Scientist: The target is a DUF732 domain-containing protein from Mycobacteriaceae.

Target sequence: MTFLRRLTVVAVAAGLAVSAGTATAHAQDDDARFADQVAALQIPVGDVDLPALGHGICDMLTTGLAGSVNPVPVVRGVINRLSTSGMSRGEAAGLMRAAVAVYCPQHSRFMGR

Starting minibinder: SAEDARRVQAIIDRLEEMLRELRPPPEARRIGESFIRSLRAEPDLEVAEDSFGILAPYLLDAARQ

Co-folded model of the target and the binder:
């Protein structure tokens, strides 16, 4: 639900004429990368707005980890919400990791060894 | 499953070993203890694995302080 509303916030502000074009190009490159990773994982996402989903996952992680230093309830919440859309828990975890790698790599510094 | 429970327990044991060996500052130690309590209350292998991936680097960084 809230994922669709996040897409409008990423939109370029009209007052940044030249820089706006560059920022938009980077966002489209990230979106293509995420779509490629989701396709490679063969996750059954259906007819969903993938960029909105990826940003929504990152928003949940960023907000939860800022308010709670214990990652367990935050990660559980993300996996549970994704799992209700018909994917397995393993697929949900893979989708979460792909979104982090593309849209919020600051969290991957804490995830990857 | 019994295998999943063993793997979750292995993650908890590894975290306890890290807390013992690294001796992170009190705040970081409390976070590690809270992690263990949360997993024991509701064991889940997928959550444990990804949550440990977030916590372990944090503990290493905190121990270098």
């Amino acid at each position: 639900m809230t994922f669709l509303r996040r897409l409008t916030v990423v939109a370029v502000a009209a007052g940044l004429a030249v820089s706006a074009g560059t920022a938009t190009a980077h966002a489209q490159d990230d979106d293509a990368r995420f779509a490629d990773q989701v396709a490679a994982l063969q996750i059954p996402v259906g007819d969903v707005d993938l960029p909105a989903l990826g940003h929504g996952i990152c928003d949940m992680l960023t907000t939860g980890l800022a308010g709670s230093v214990n990652p367990v309830p935050v990660v559980r919440g993300v996996i549970n919400r994704l799992s209700t859309s018909g994917m397995s828990r393993g697929e949900a975890a893979g989708l979460m990791r792909a979104a982090v790698a593309v849209y919020c790599p600051q969290h991957s510094r804490f995830m990857g060894r | 499953s019994a295998e999943d429970a063993r793997r979750v327990q292995a993650i908890i044991d590894r975290l306890e070993e890290m807390l013992r060996e690294l001796r992170p500052p009190p705040e970081a130690r409390r976070i590690g203890e809270s992690f263990i309590r949360s997993l024991r209350a509701e064991p889940d292998l997928e959550v444990a694995e990804d949550s440990f991936g977030i916590l372990a680097p944090y503990l290493l960084d905190a121990a270098r302080q």

Colleague: All structures and effects here are computed predictions, judged at the binding interface, rather than measurements.

Scientist: What does L39F, in the binder's second helix, do in the first round?

Colleague: It is predicted to impair binding severely. Leu39 rests against target Val72, whereas the phenylalanine variant cannot be placed reliably on the target. The larger ring may not fit there, and leucine stays.

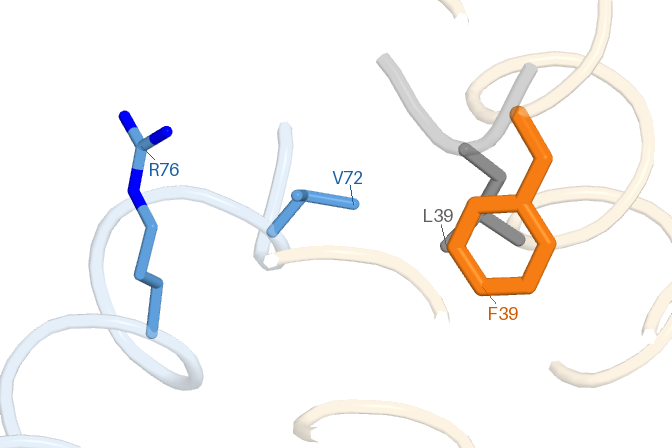
L39F beside target Val72 and Arg76, with the old side chain gray, the new one orange and target residues blue. These views use one predicted model apiece and draw its polar contacts as dashes; a bond that most other predictions lack is treated as absent in the text.

Scientist: What about D50V, in the third helix?

Colleague: That mutation is predicted to boost binding greatly. Asp50 touches target Met96 and forms a salt bridge with Arg97. Valine gives up the bridge but nestles against target Val75, Ala93 and Met96, while binder Leu55 gains contact with target Pro71. This nonpolar patch probably suits a small hydrophobic side chain better than a charge. The variant becomes the best design so far.

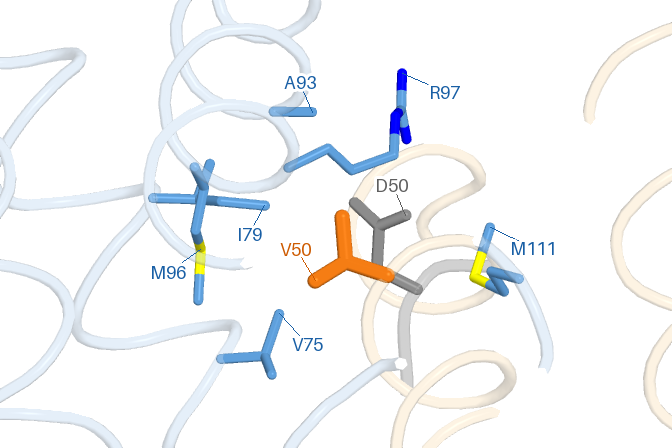
D50V among target Val75, Ala93, Met96 and Arg97.

Scientist: And adding L60K, farther along that helix?

Colleague: Predicted binding is essentially unchanged. Both side chains lie against target Phe110, so lysine's hydrocarbon stem may stand in for leucine. The mutation is not kept.

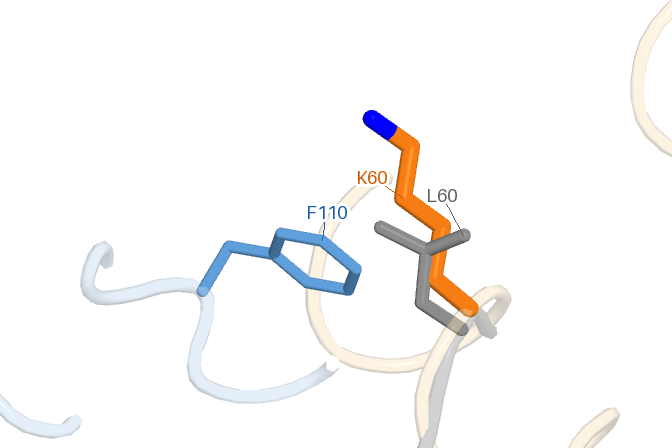
L60K next to target Phe110.

Scientist: How does V47G, early in the third helix, fare?

Colleague: The predicted effect is strongly negative. Val47 leans on target Arg76, and with glycine no dependable arrangement of the complex emerges. Removing the side chain likely costs packing and may loosen the helix.

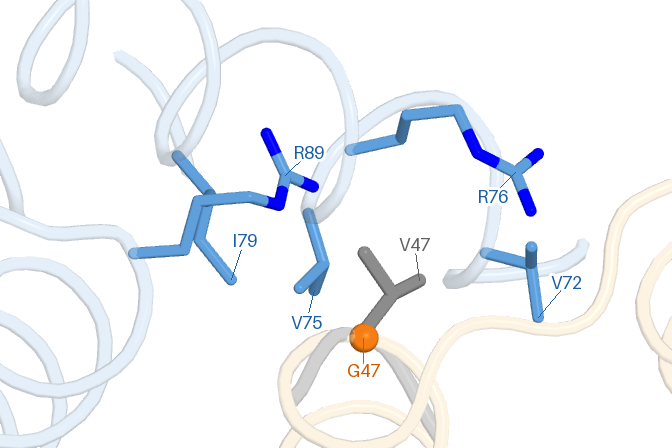
V47G laid onto the earlier design's pose, near target Val72, Val75, Arg76 and Ile79.

Scientist: And V47W at the same position?

Colleague: It is predicted to bind far more weakly than the best design so far. Tryptophan meets target Ile79, Arg89 and Ala93 instead of Arg76, and the binder sits differently. Together with glycine, this suggests the site needs a side chain of modest size. Val47 stays.

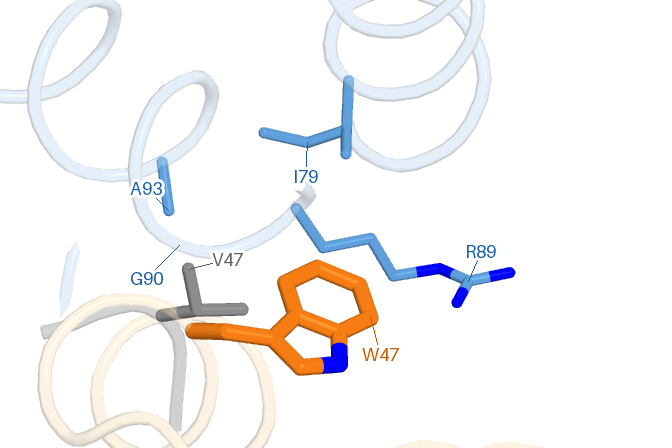
V47W with the old binder laid onto the new pose, near target Ile79, Arg89 and Ala93.

Scientist: What happens with G53L, midway along the third helix?

Colleague: The predicted effect is neutral. Gly53 only grazes target His107 and Ser108. Leucine makes fuller contact with Ser108, but binder Leu60 loses target Phe110. Those changes may cancel, and glycine is retained.

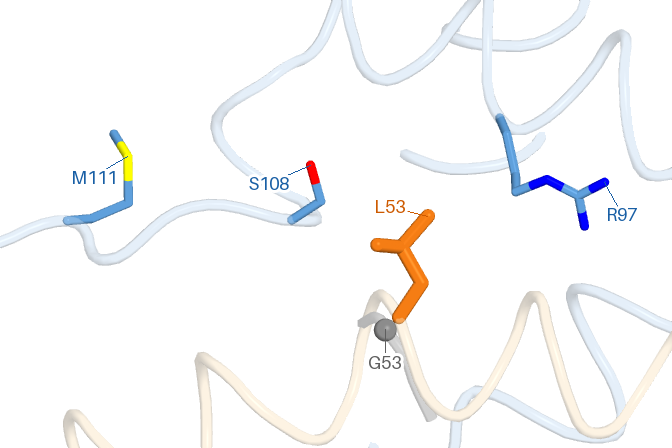
G53L with target Arg97, Ser108 and Met111.

Scientist: What about D44Y, in the loop between the second and third helices?

Colleague: It is predicted to diminish binding. Asp44 forms a salt bridge with target Arg89, which tyrosine touches without offering an opposite charge. Binder Leu60 also parts from target Phe110. The missing charge pair is a plausible cause, and aspartate stays.

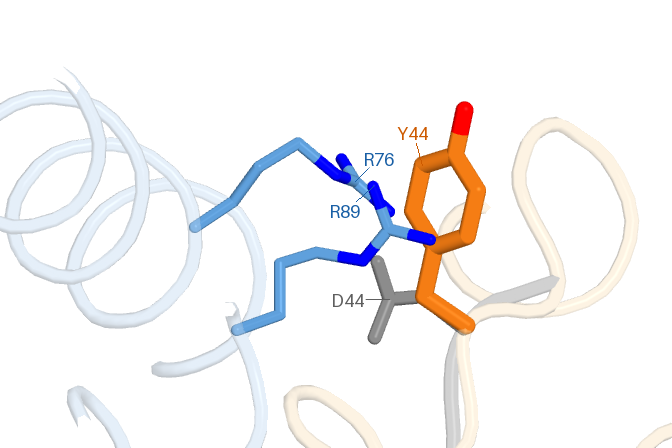
D44Y near target Arg76 and Arg89.

Scientist: Back in the third helix, what does I54K do?

Colleague: This variant is predicted to bind much more weakly and is set aside. Ile54 sits against target Leu65, Pro71 and His107. Lysine keeps the first two and reaches Phe110, placing a charge in largely hydrophobic surroundings, which is probably costly. Binder Val50 and Leu60 also lose target Ala93 and Phe110, respectively.

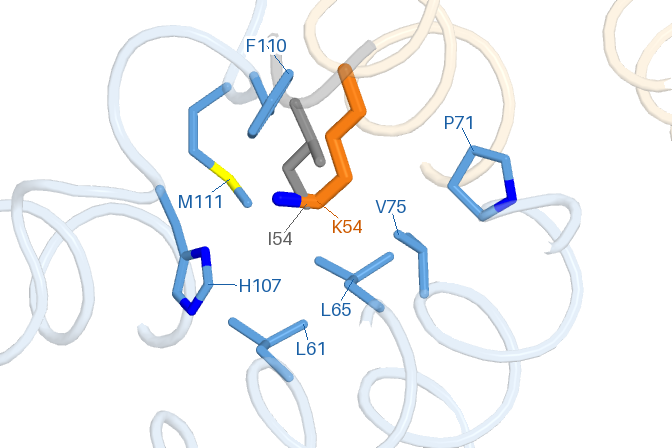
I54K among target Leu65, Pro71, His107 and Phe110.

Scientist: And S51I, one turn earlier?

Colleague: The predicted effect is sharply negative. Ser51 contacts target Pro71 and Val72, while isoleucine contacts Val72 and Val75. New contacts appear elsewhere, with target Leu61, Leu65 and His107, but binder Ile31, Ser34 and Leu39 lose their packing against target Val69, Asn70 and Val72. The extra bulk seems to disturb the seating of the second helix. Serine remains.

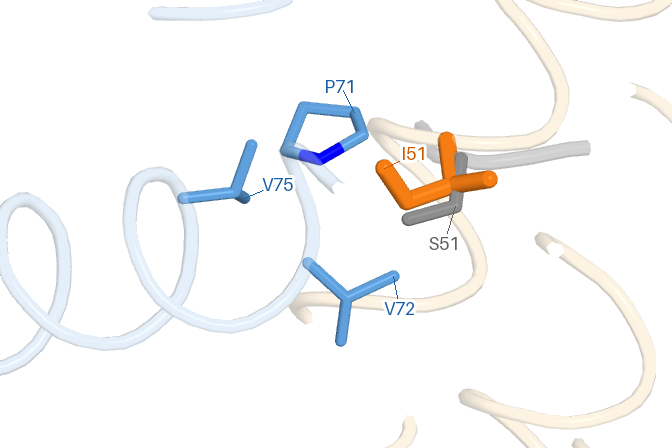
S51I beside target Pro71, Val72 and Val75.

Scientist: How does the round with S38T, in the second helix, go?

Colleague: Predicted binding holds about level. Threonine's hydroxyl group can do serine's job, and both residues hydrogen-bond to target Asn70 and touch Val72. Binder Leu39 loses its own contact with that valine, apparently at little net cost. Ser38 is retained.

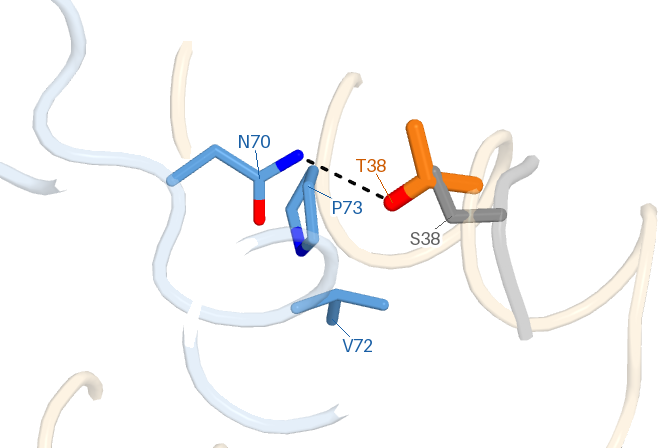
S38T with target Asn70, Val72 and Pro73.

Scientist: What about E42M, in the binder's loop?

Colleague: It makes little predicted difference and is not carried forward. Methionine loses Glu42's salt bridge with target Arg76 but preserves the packing and the backbone hydrogen bond. Those may matter more here than the charge.

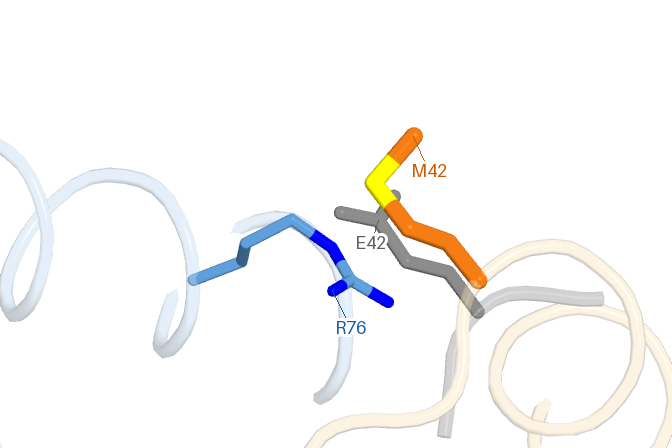
E42M next to target Arg76.

Scientist: And F35A, in the second helix?

Colleague: That is predicted to improve binding. Phe35 lies against target Pro71 and Val72, whereas alanine touches Asn70. Binder Ile54 gains target Leu61 and binder Tyr58 gains target Leu65, although binder Ile31 loses target Val69 and binder Ser51 loses target Pro71 and Val72. Removing the ring may let the third helix settle against the two leucines. The best design so far now carries D50V/F35A.

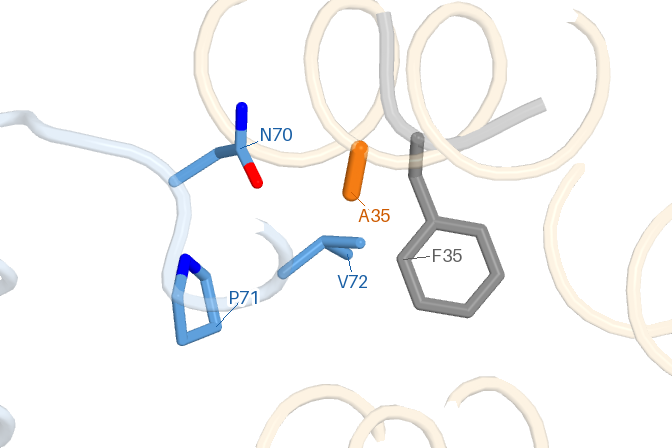
F35A beside target Asn70, Pro71 and Val72.

Scientist: On that background, what does V47E do?

Colleague: It is predicted to diminish binding drastically. Valine contacts target Arg76, but the glutamate variant has no trustworthy placement, even though an acid might seem a natural partner for arginine. All three replacements point toward a need for a compact nonpolar residue, and valine stays.

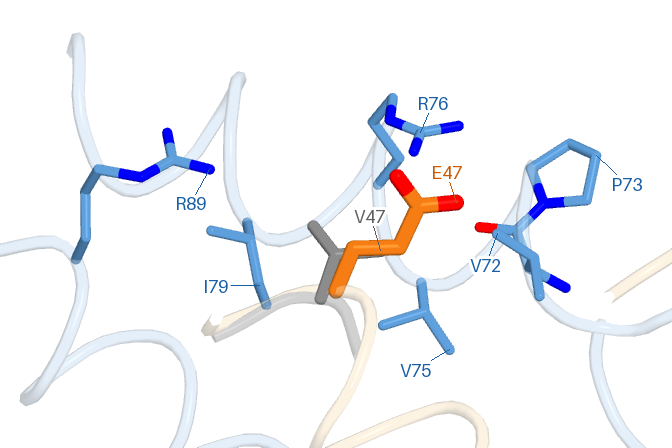
V47E laid onto the earlier design's pose, near target Val72, Arg76, Ile79 and Arg89.

Scientist: What about S34A, in the second helix?

Colleague: The variant is predicted to bind about as tightly as the best design so far. Ser34 hydrogen-bonds to target Asn70 and rests against it. Alanine keeps the packing and makes a backbone hydrogen bond, while binder Val50 gains target Arg97. The hydroxyl looks dispensable, but the mutation is not adopted.

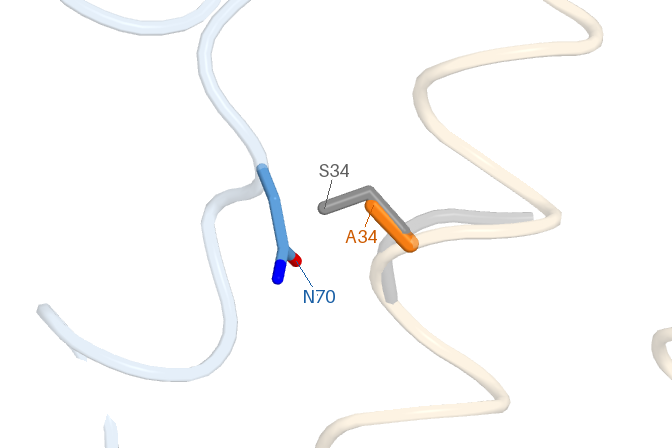
S34A next to target Asn70.

Scientist: And E46D, near the start of the third helix?

Colleague: The predicted effect is negative, so Glu46 stays. Both acids touch target Arg89 and Ala93, so the local contacts do not explain it. Farther away, binder Glu27 and Ile31 lose their hold on target Ser68, including a hydrogen bond. Regained contacts with target Val69 and Val72 may not make up for that.

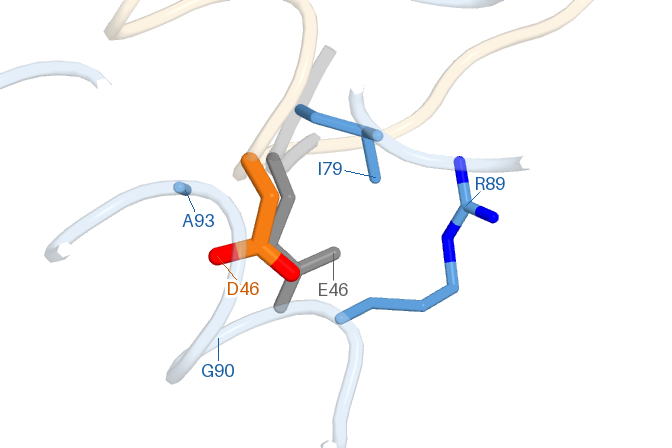
E46D among target Ile79, Arg89, Gly90 and Ala93.

Scientist: What does E49P do, one turn along?

Colleague: It is predicted to impair binding heavily. Glu49 forms a salt bridge with target Arg97, which proline scarcely reaches. Proline also lacks the backbone hydrogen that helps hold a helix together. Contacts shift along the helix, with binder Val50 losing target Ala93 and binder Ile54 trading target Leu61 for Leu65. Both lost charge and distortion could contribute, and the mutation is dropped.

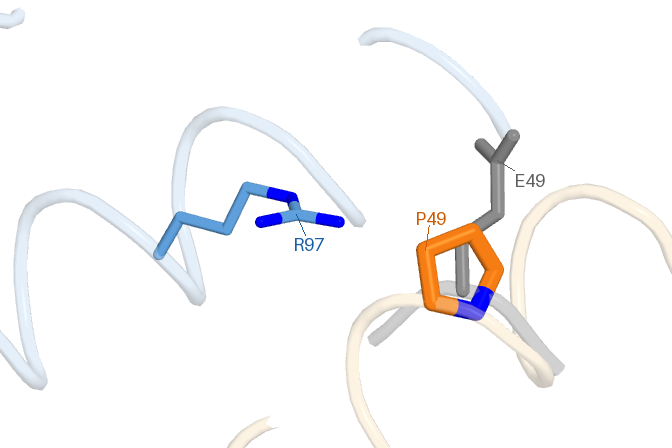
E49P next to target Arg97.

Scientist: Which design ranks highest overall?

Colleague: The one with D50V/F35A, which has a confidently modelled interface and is predicted to bind far more tightly than the start.

Final sequence: SAEDARRVQAIIDRLEEMLRELRPPPEARRIGESAIRSLRAEPDLEVAEVSFGILAPYLLDAARQ

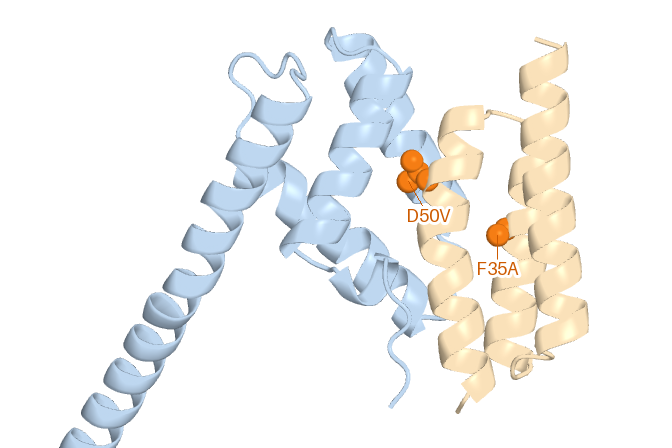
The whole final complex, with the target pale blue, the binder pale orange and the D50V/F35A side chains as orange spheres.

Scientist: So what does this target want from a binder?

Colleague: The predictions favor hydrophobic side chains of moderate size along the binder's third helix: Val47 against target Arg76, Val50 on the target's Val75, Ala93 and Met96 patch, and Ile54 against target Leu61 and Pro71. Near the target's Asn70 to Val72 stretch, they favor small residues at binder positions 35 and 51 and leucine over phenylalanine at 39, with serine or threonine at 38 supplying a hydrogen bond.

Around that core, they favor keeping binder Asp44 paired with target Arg89, and glutamate over aspartate at 46. Binder Glu49 pairs with target Arg97, though proline alone cannot show how much that charge matters. Binder positions 34, 42, 53 and 60 tolerate the substitutions tried. The changes to avoid are glycine, tryptophan or glutamate at 47, lysine at 54, added bulk at 39 or 51, and proline at 49.